A phenylalanine on a β-strand, with a tyrosine and a valine on strand surface nearby, marks the site addressed here on small ribosomal subunit protein uS17 from the Parcubacteria group. The binder is a three-helix minibinder of 63 residues.

Target sequence: MEKTTRSQSFVGVVVKTAMKDTATVRVDRFVKNAKYKKYFVRSKKHLAHDPGNTAQVGDTVTIVSTRPISKLKHFKIVSRGDSSPRGVSSAIVE

Starting binder sequence: GEGPEEEEAAERLNRLIARVFRRFPEHQRRLKAYVDAGLEQSPDFIRLMAIVLRLAEEEEAAQ

A model of the two together, with the target as the first chain:
Amino acid sequence: MEKTTRSQSFVGVVVKTAMKDTATVRVDRFVKNAKYKKYFVRSKKHLAHDPGNTAQVGDTVTIVSTRPISKLKHFKIVSRGDSSPRGVSSAIVE
Amino acid sequence: GEGPEEEEAAERLNRLIARVFRRFPEHQRRLKAYVDAGLEQSPDFIRLMAIVLRLAEEEEAAQ
């Protein structure tokens, strides 16, 4: 399933779950830095919508950008765990 | 706001990722190819990235 708008998806790790319906997710992006001609991971924290606080600290999650749910919450969790070919994620499940 | 903790975490993650890539060079090759092609939003890239990050978590737990 492809998002055809300006939606962006990121994989991250949940680092906090203290807020209601919200997880703090560290997003790790694999990027190419033209200055060094090298690839590396850049990390950033985002607040992601998680109704029912289903995510746990340490979970690997996929988040997608969405219209702002609040001033600082522009993402939602779309799957939890890995997205392995054998595993199940919300991107694969009908 | 990113602070020193975020910078330290990113550096540690990059060291763990480097260890994952030494064990799984095909993962590194494919991630680079996706980035070079501008396909960071493809489902295959996202899935592979999740695999690599899970492996990095396992490397960290083994330390």

All structures and effects on binding described here are computed predictions, not laboratory measurements. Each step makes replacements in the parent sequence, meaning the best design so far, and is compared with it. Target residues are labelled as such, and all others belong to the binder.

## Step 1: Positions 13 and 36

Our calculations indicate that Leu13 to Tyr together with Asp36 to Glu disfavors complex formation. In the parent, Leu13 on helix 1 rests against target Asp28 and Val41, while Asp36 on helix 2 forms a salt bridge with target Lys32 and a hydrogen bond with target Tyr39. Larger side chains may fit these sites poorly, but the variant cannot be placed reliably and neither replacement is isolated. Both are dropped.

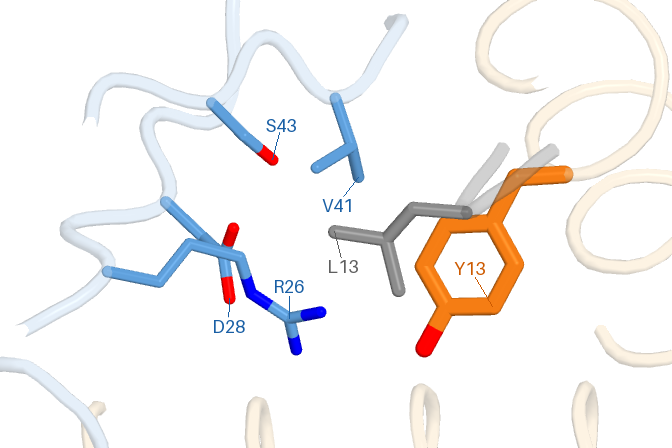
Leu13 to Tyr, with the old side chain in gray, the new one in orange, and target Arg26, Asp28, Val41 and Ser43 in blue. In every panel, a dashed line is a polar contact in that particular model; a bond that most other predictions lack is treated as absent in the text.

## Step 2: Position 32

Under Lys32 to Pro, predicted affinity goes down sharply. The binder's Lys32 lies against target Phe30 and Tyr39, whereas the variant has no dependable binding geometry. Proline lacks the backbone hydrogen that a helix needs and probably distorts helix 2 where it meets these rings. Lysine stays.

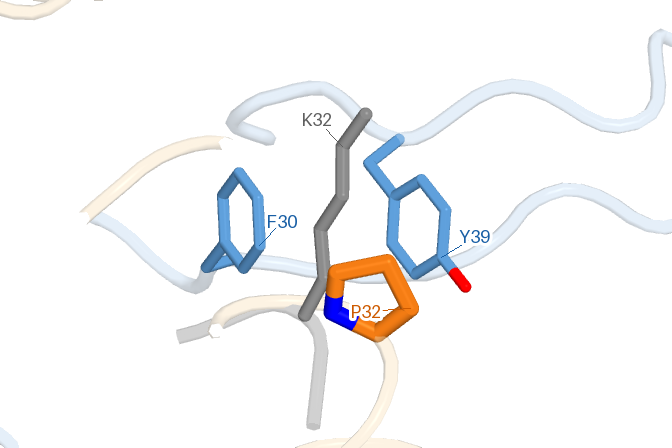
Lys32 to Pro, superimposed on the parent's pose, beside target Phe30 and Tyr39.

## Step 3: Positions 2 and 21

If Glu2 to Met and Phe21 to Leu are built into the binder, it is expected to be a far looser partner. Glu2, in a loop, makes no lasting target contact, while Phe21 on helix 1 meets target Phe30. Losing this aromatic pairing is the likelier cause, although the replacements come together and the variant's placement is uncertain. Neither is kept.

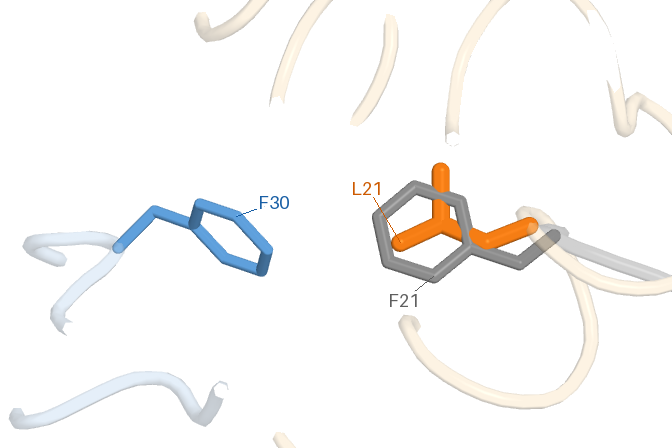
Phe21 to Leu, overlaid on the parent's pose, beside target Phe30.

## Step 4: Positions 31 and 46

Carrying Leu31 to Ala and Ile46 to Lys, the binder is predicted to attach much less firmly. Leu31 on helix 2 presses against target Phe30, and Ile46 on helix 3 grazes target Ser9 and Val11. No reliable complex emerges for the variant. Alanine may leave the ring less covered, and lysine may bring a charge too near the valine. The parent is retained.

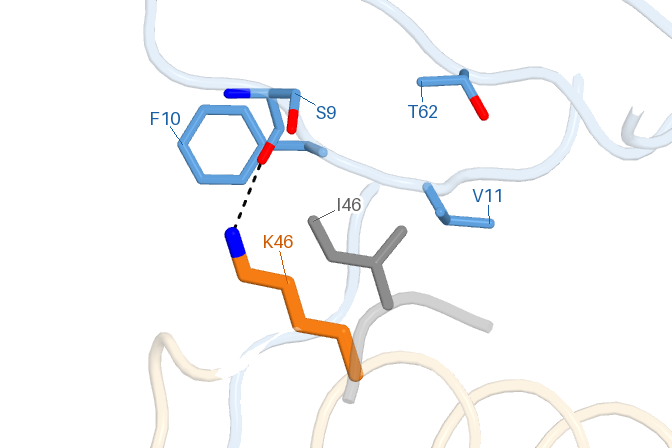
Ile46 to Lys beside target Ser9, Phe10, Val11 and Thr62.

## Step 5: Positions 31 and 41

Introduced into the parent sequence, Leu31 to Ile and Gln41 to Arg produce a large loss in modelled binding. In the parent, Leu31 contacts target Phe30, and the loop residue Gln41 lies against target Gln8 and hydrogen-bonds to the backbone of target Ser9. The variant's contacts are unresolved, but isoleucine's branching could alter the packing, and arginine may be too long to keep the hydrogen bond. Both are discarded.

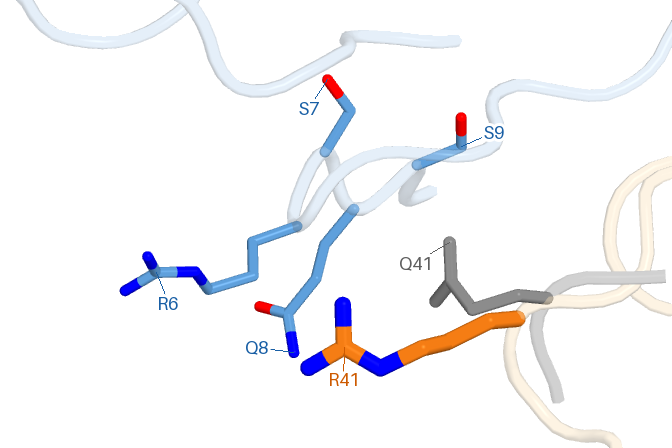
Gln41 to Arg, superimposed on the parent's pose, near target Arg6, Ser7, Gln8 and Ser9.

## Step 6: Position 57

Our calculations indicate that Glu57 to Gln favors complex formation. Glu57 on helix 3 only brushes target Thr60, whereas Gln57 hydrogen-bonds to both that threonine and the backbone of target Gly58. The two side chains are nearly the same size, but the neutral amide can donate hydrogen bonds as well as accept them, which plausibly explains the gain. Gln57 is carried forward.

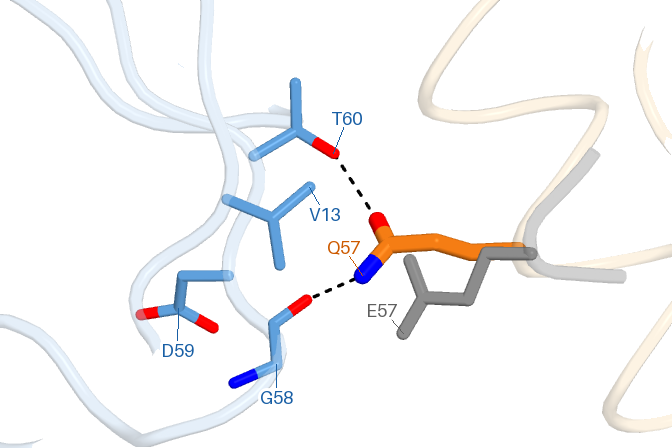
Glu57 to Gln beside target Val13, Gly58, Asp59 and Thr60.

## Step 7: Positions 14 and 45

Under Asn14 to Leu and Phe45 to Met, computed affinity falls steeply. Asn14 on helix 1 sits against target Val41 and hydrogen-bonds to its backbone, while Phe45 on helix 3 lightly touches target Phe30. Leucine's side chain cannot form that bond, a likely cost, though the variant has no trustworthy placement and methionine may contribute. The parent stands.

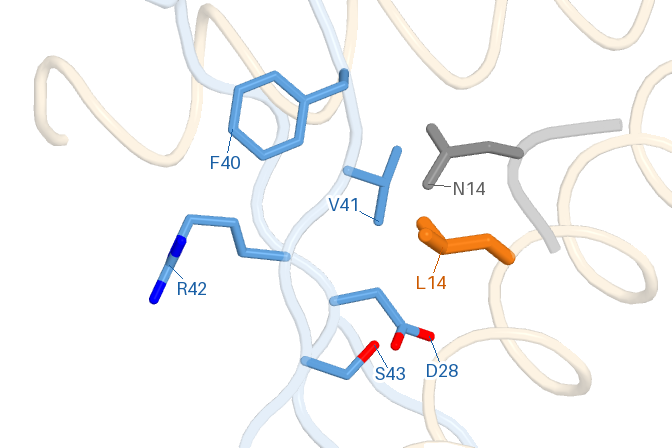
Asn14 to Leu, overlaid on the parent's pose, near target Asp28, Phe40, Val41, Arg42 and Ser43.

## Step 8: Position 46

If Ile46 to Trp is made, the binder is predicted to be a looser partner. Ile46 rests on target Ser9 in the current parent. Tryptophan instead meets target Phe10 and Val11, the binder shifts, and Ala50 loses its contact with target Val11. The bulky ring seems to fit only by displacing helix 3, and it is not kept.

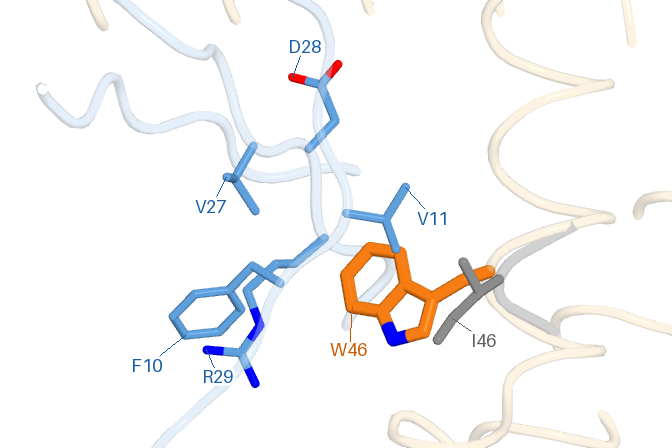
Ile46 to Trp, with the parent laid onto the new pose, near target Phe10, Val11, Val27, Asp28 and Arg29.

## Step 9: Position 13

Carrying Leu13 to Ala, the binder is expected to attach more firmly. Leucine lies against target Asp28 and Val41, whereas alanine only skims these and target Ser43. Reduced contact does not itself explain the gain, but it suggests that a large side chain is unnecessary here. Ala13 enters the parent sequence.

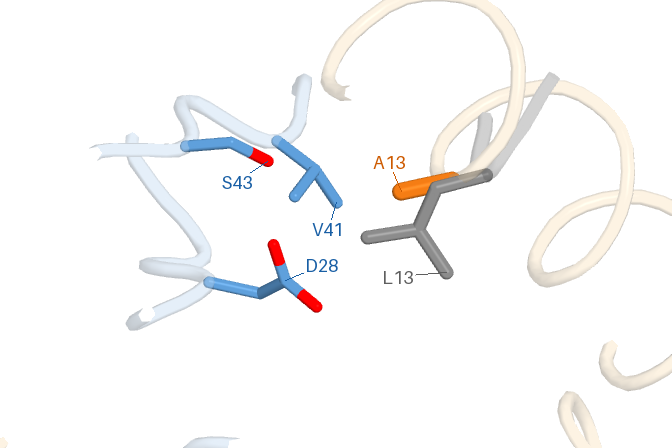
Leu13 to Ala beside target Asp28, Val41 and Ser43.

## Step 10: Positions 6 and 54

Introduced into the parent sequence, Glu6 to Tyr and Arg54 to Val produce a loss in predicted binding. Glu6 on helix 1 grazes target Ser43, Lys44 and Lys45, and tyrosine grazes only the last. Arg54 on helix 3 lies against target Asp82 and hydrogen-bonds to its backbone, while the shorter valine contacts target Thr60 instead. The lost bond may matter, as may removing two charges that complement their surroundings. Neither replacement is retained.

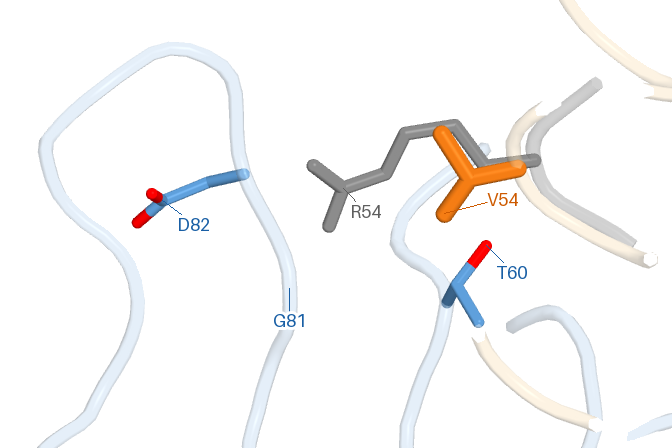
Arg54 to Val beside target Thr60, Gly81 and Asp82.

## Step 11: Positions 2 and 46

Our calculations indicate that Glu2 to Pro with Ile46 to Leu favors complex formation. Position 2 has no persistent target contact before or after. Leu46 keeps isoleucine's contact with target Ser9 and adds target Val11, although Met49 on helix 3 loses touch with target Phe30. A better nonpolar fit at position 46 is a reasonable inference, but proline's share is unknown. Both are carried forward.

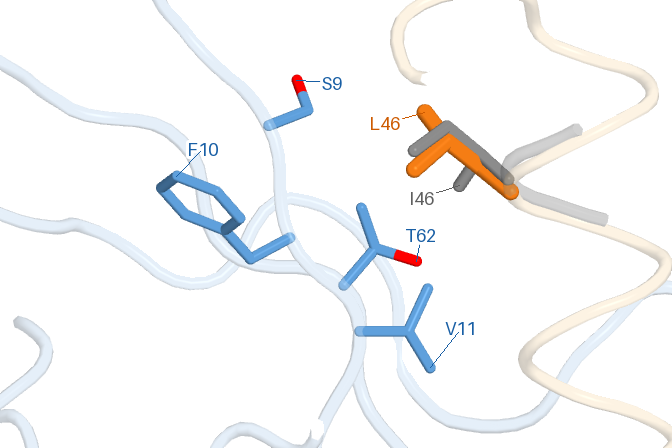
Ile46 to Leu beside target Ser9, Phe10, Val11 and Thr62.

## Step 12: Positions 13 and 51

Under Ala13 to Leu and Ile51 to Arg, modelled affinity goes up. Position 13 trades contact with target Val41 for target Asp28. On helix 3, Ile51 has no stable target partner, whereas Arg51 makes a backbone hydrogen bond to target Asp82, whose charge it may also complement. Met49 gains contact with target Asp28 and Phe30, and Glu5 loses a salt bridge with target Lys45. Because alanine outranks leucine in step 9, arginine may be responsible, but it is not tested alone. Both join the parent sequence.

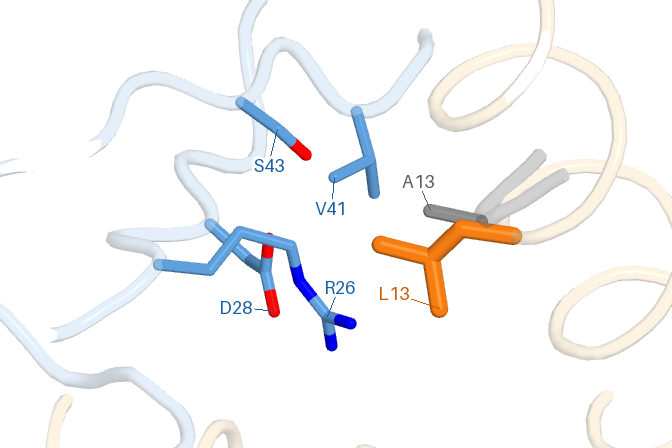
Ala13 to Leu beside target Arg26, Asp28, Val41 and Ser43.

## Step 13: Position 32

If Lys32 to Pro is built into this later parent, the binder is expected to be a much looser partner. Proline touches target Phe30 and Tyr39 as lysine does, but the binder sits differently on the target. As in step 2, the likely problem is a distorted helix 2. Lysine is kept.

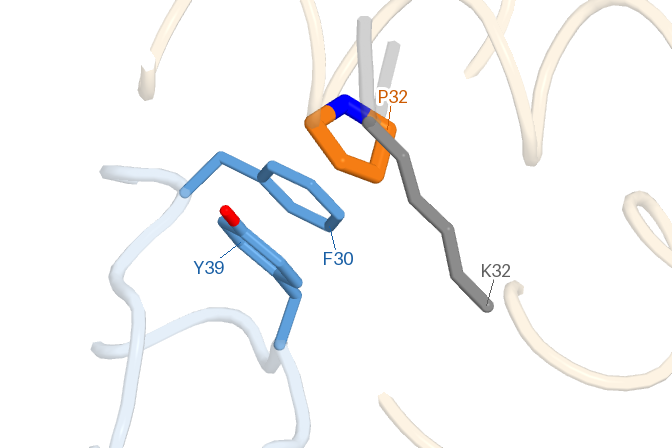
Lys32 to Pro beside target Phe30 and Tyr39.

## Step 14: Positions 13 and 51

Carrying Leu13 to Arg and Arg51 to Met, the binder is predicted to attach far less firmly. Arg13 turns leucine's contact with target Asp28 into a salt bridge, but also lies against the like-charged target Arg26. Met51 loses the hydrogen bond to target Asp82 and merely brushes target Val88. Elsewhere, Met49 leaves target Phe30 and Leu53 gains target Val13. Repulsion and the lost contacts probably outweigh the new ones, and both replacements are dropped.

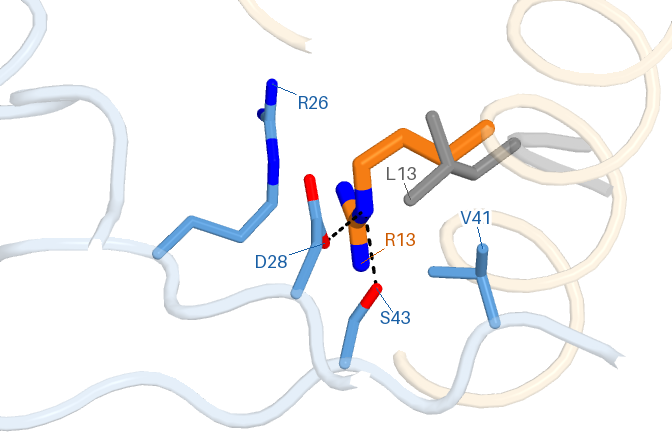
Leu13 to Arg beside target Arg26, Asp28, Val41 and Ser43.

## Step 15: Positions 49 and 51

Introduced into the parent sequence, Met49 to Ile and Arg51 to Tyr produce a large loss in computed binding. Flexible methionine lies against target Asp28 and Phe30, which the shorter, branched isoleucine scarcely reaches. Tyr51 exchanges the bond to target Asp82 for contacts with target Val88, Ser89 and Ile92, and Ala50 gains target Val11. This added packing apparently cannot make up for what is lost. The parent is unchanged.

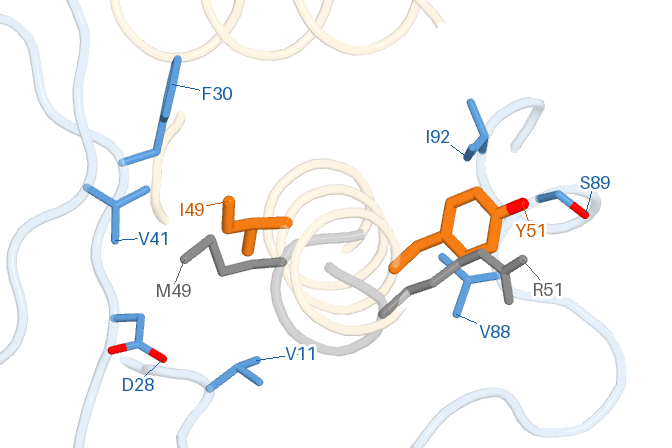
Met49 to Ile and Arg51 to Tyr, with target Val11, Asp28, Phe30, Val41, Val88, Ser89 and Ile92.

## Step 16: Positions 13 and 36

Our calculations indicate that Leu13 to Ile with Asp36 to Trp strongly disfavors complex formation. Position 13 switches its contact from target Asp28 to target Val41. Tryptophan only grazes target Lys32, giving up aspartate's salt bridge to it and the hydrogen bond to target Tyr39. These polar losses are the more evident explanation, though isoleucine may add to them. Neither is kept.

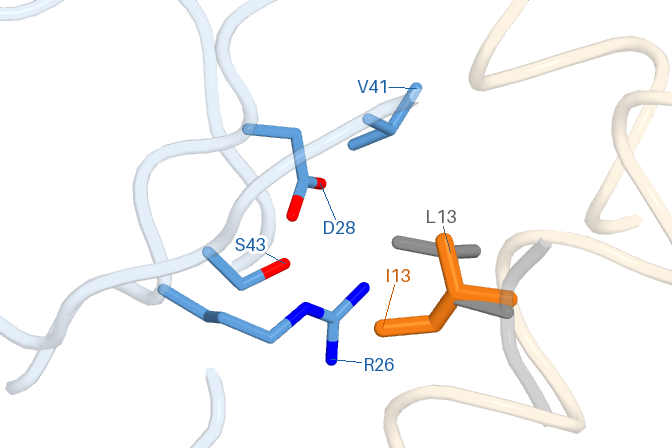
Leu13 to Ile beside target Arg26, Asp28, Val41 and Ser43.

## Step 17: Positions 14 and 41

Under Asn14 to Trp and Gln41 to Tyr, predicted affinity drops sharply. Trp14 lies against target Phe40 and Val41 but lacks asparagine's hydrogen bond to the valine backbone. Tyr41 contacts target Gln8 and Phe10 and hydrogen-bonds to target Arg29, in place of glutamine's bond to the backbone of target Ser9. The two rings appear to be poor substitutes for amides that engage the target's backbone. The parent is retained.

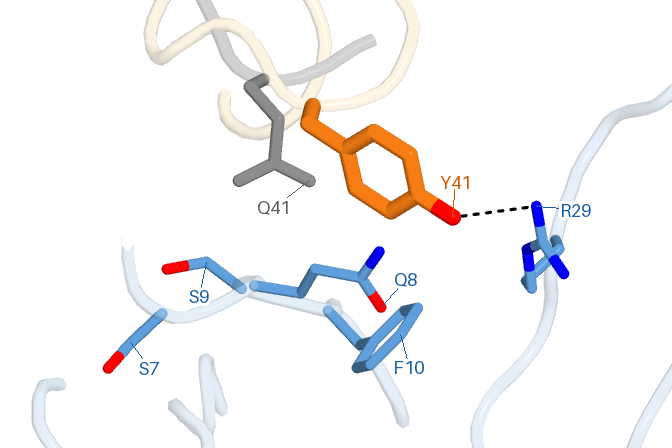
Gln41 to Tyr beside target Ser7, Gln8, Ser9, Phe10 and Arg29.

## The resulting design

The best design overall is that of step 12: GPGPEEEEAAERLNRLIARVFRRFPEHQRRLKAYVDAGLEQSPDFLRLMARVLRLAQEEEAAQ

It differs from the start by Glu2 to Pro, Ile46 to Leu, Ile51 to Arg and Glu57 to Gln. Its predicted binding is far better than that of the start, and its interface is modelled with confidence.

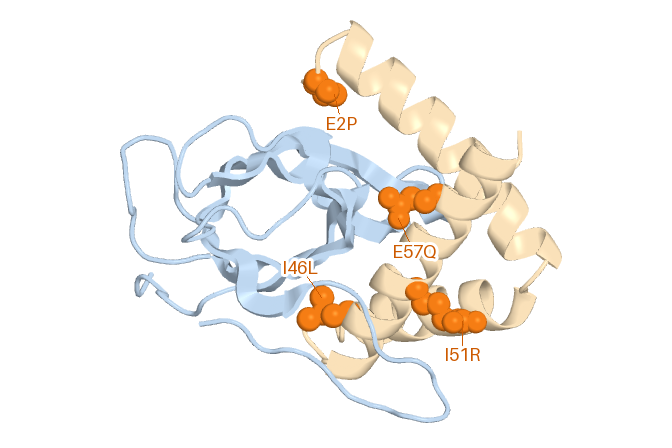
The final complex, with the target in pale blue, the binder in pale orange, and side chains that differ from the start as orange spheres.

The predictions favor a binder that surrounds target Phe30 with Phe21, Leu31, Val35, Met49 and the long side chain of its own Lys32. That lysine and Val35 also cover target Tyr39, and Ile17 covers target Val41. A medium-sized aliphatic residue such as Leu46 suits target Ser9 and Val11, with Leu53 nearby. Position 13 accommodates alanine or leucine, with alanine preferred in the only direct comparison.

Around this nonpolar center, the predictions favor amides at positions 14, 41 and 57 that hydrogen-bond to the backbone of target Val41, Ser9 and Gly58, respectively. They also favor Asp36 facing target Lys32 and Tyr39, and arginines at positions 51 and 54 beside target Asp82.

The clearest things to avoid are proline at position 32 and tryptophan at position 46. On the less direct evidence of paired replacements, the predictions also disfavor trimming or reshaping the side chains around target Phe30, placing a positive charge next to target Arg26, and trading the surrounding hydrogen bonds for nonpolar bulk.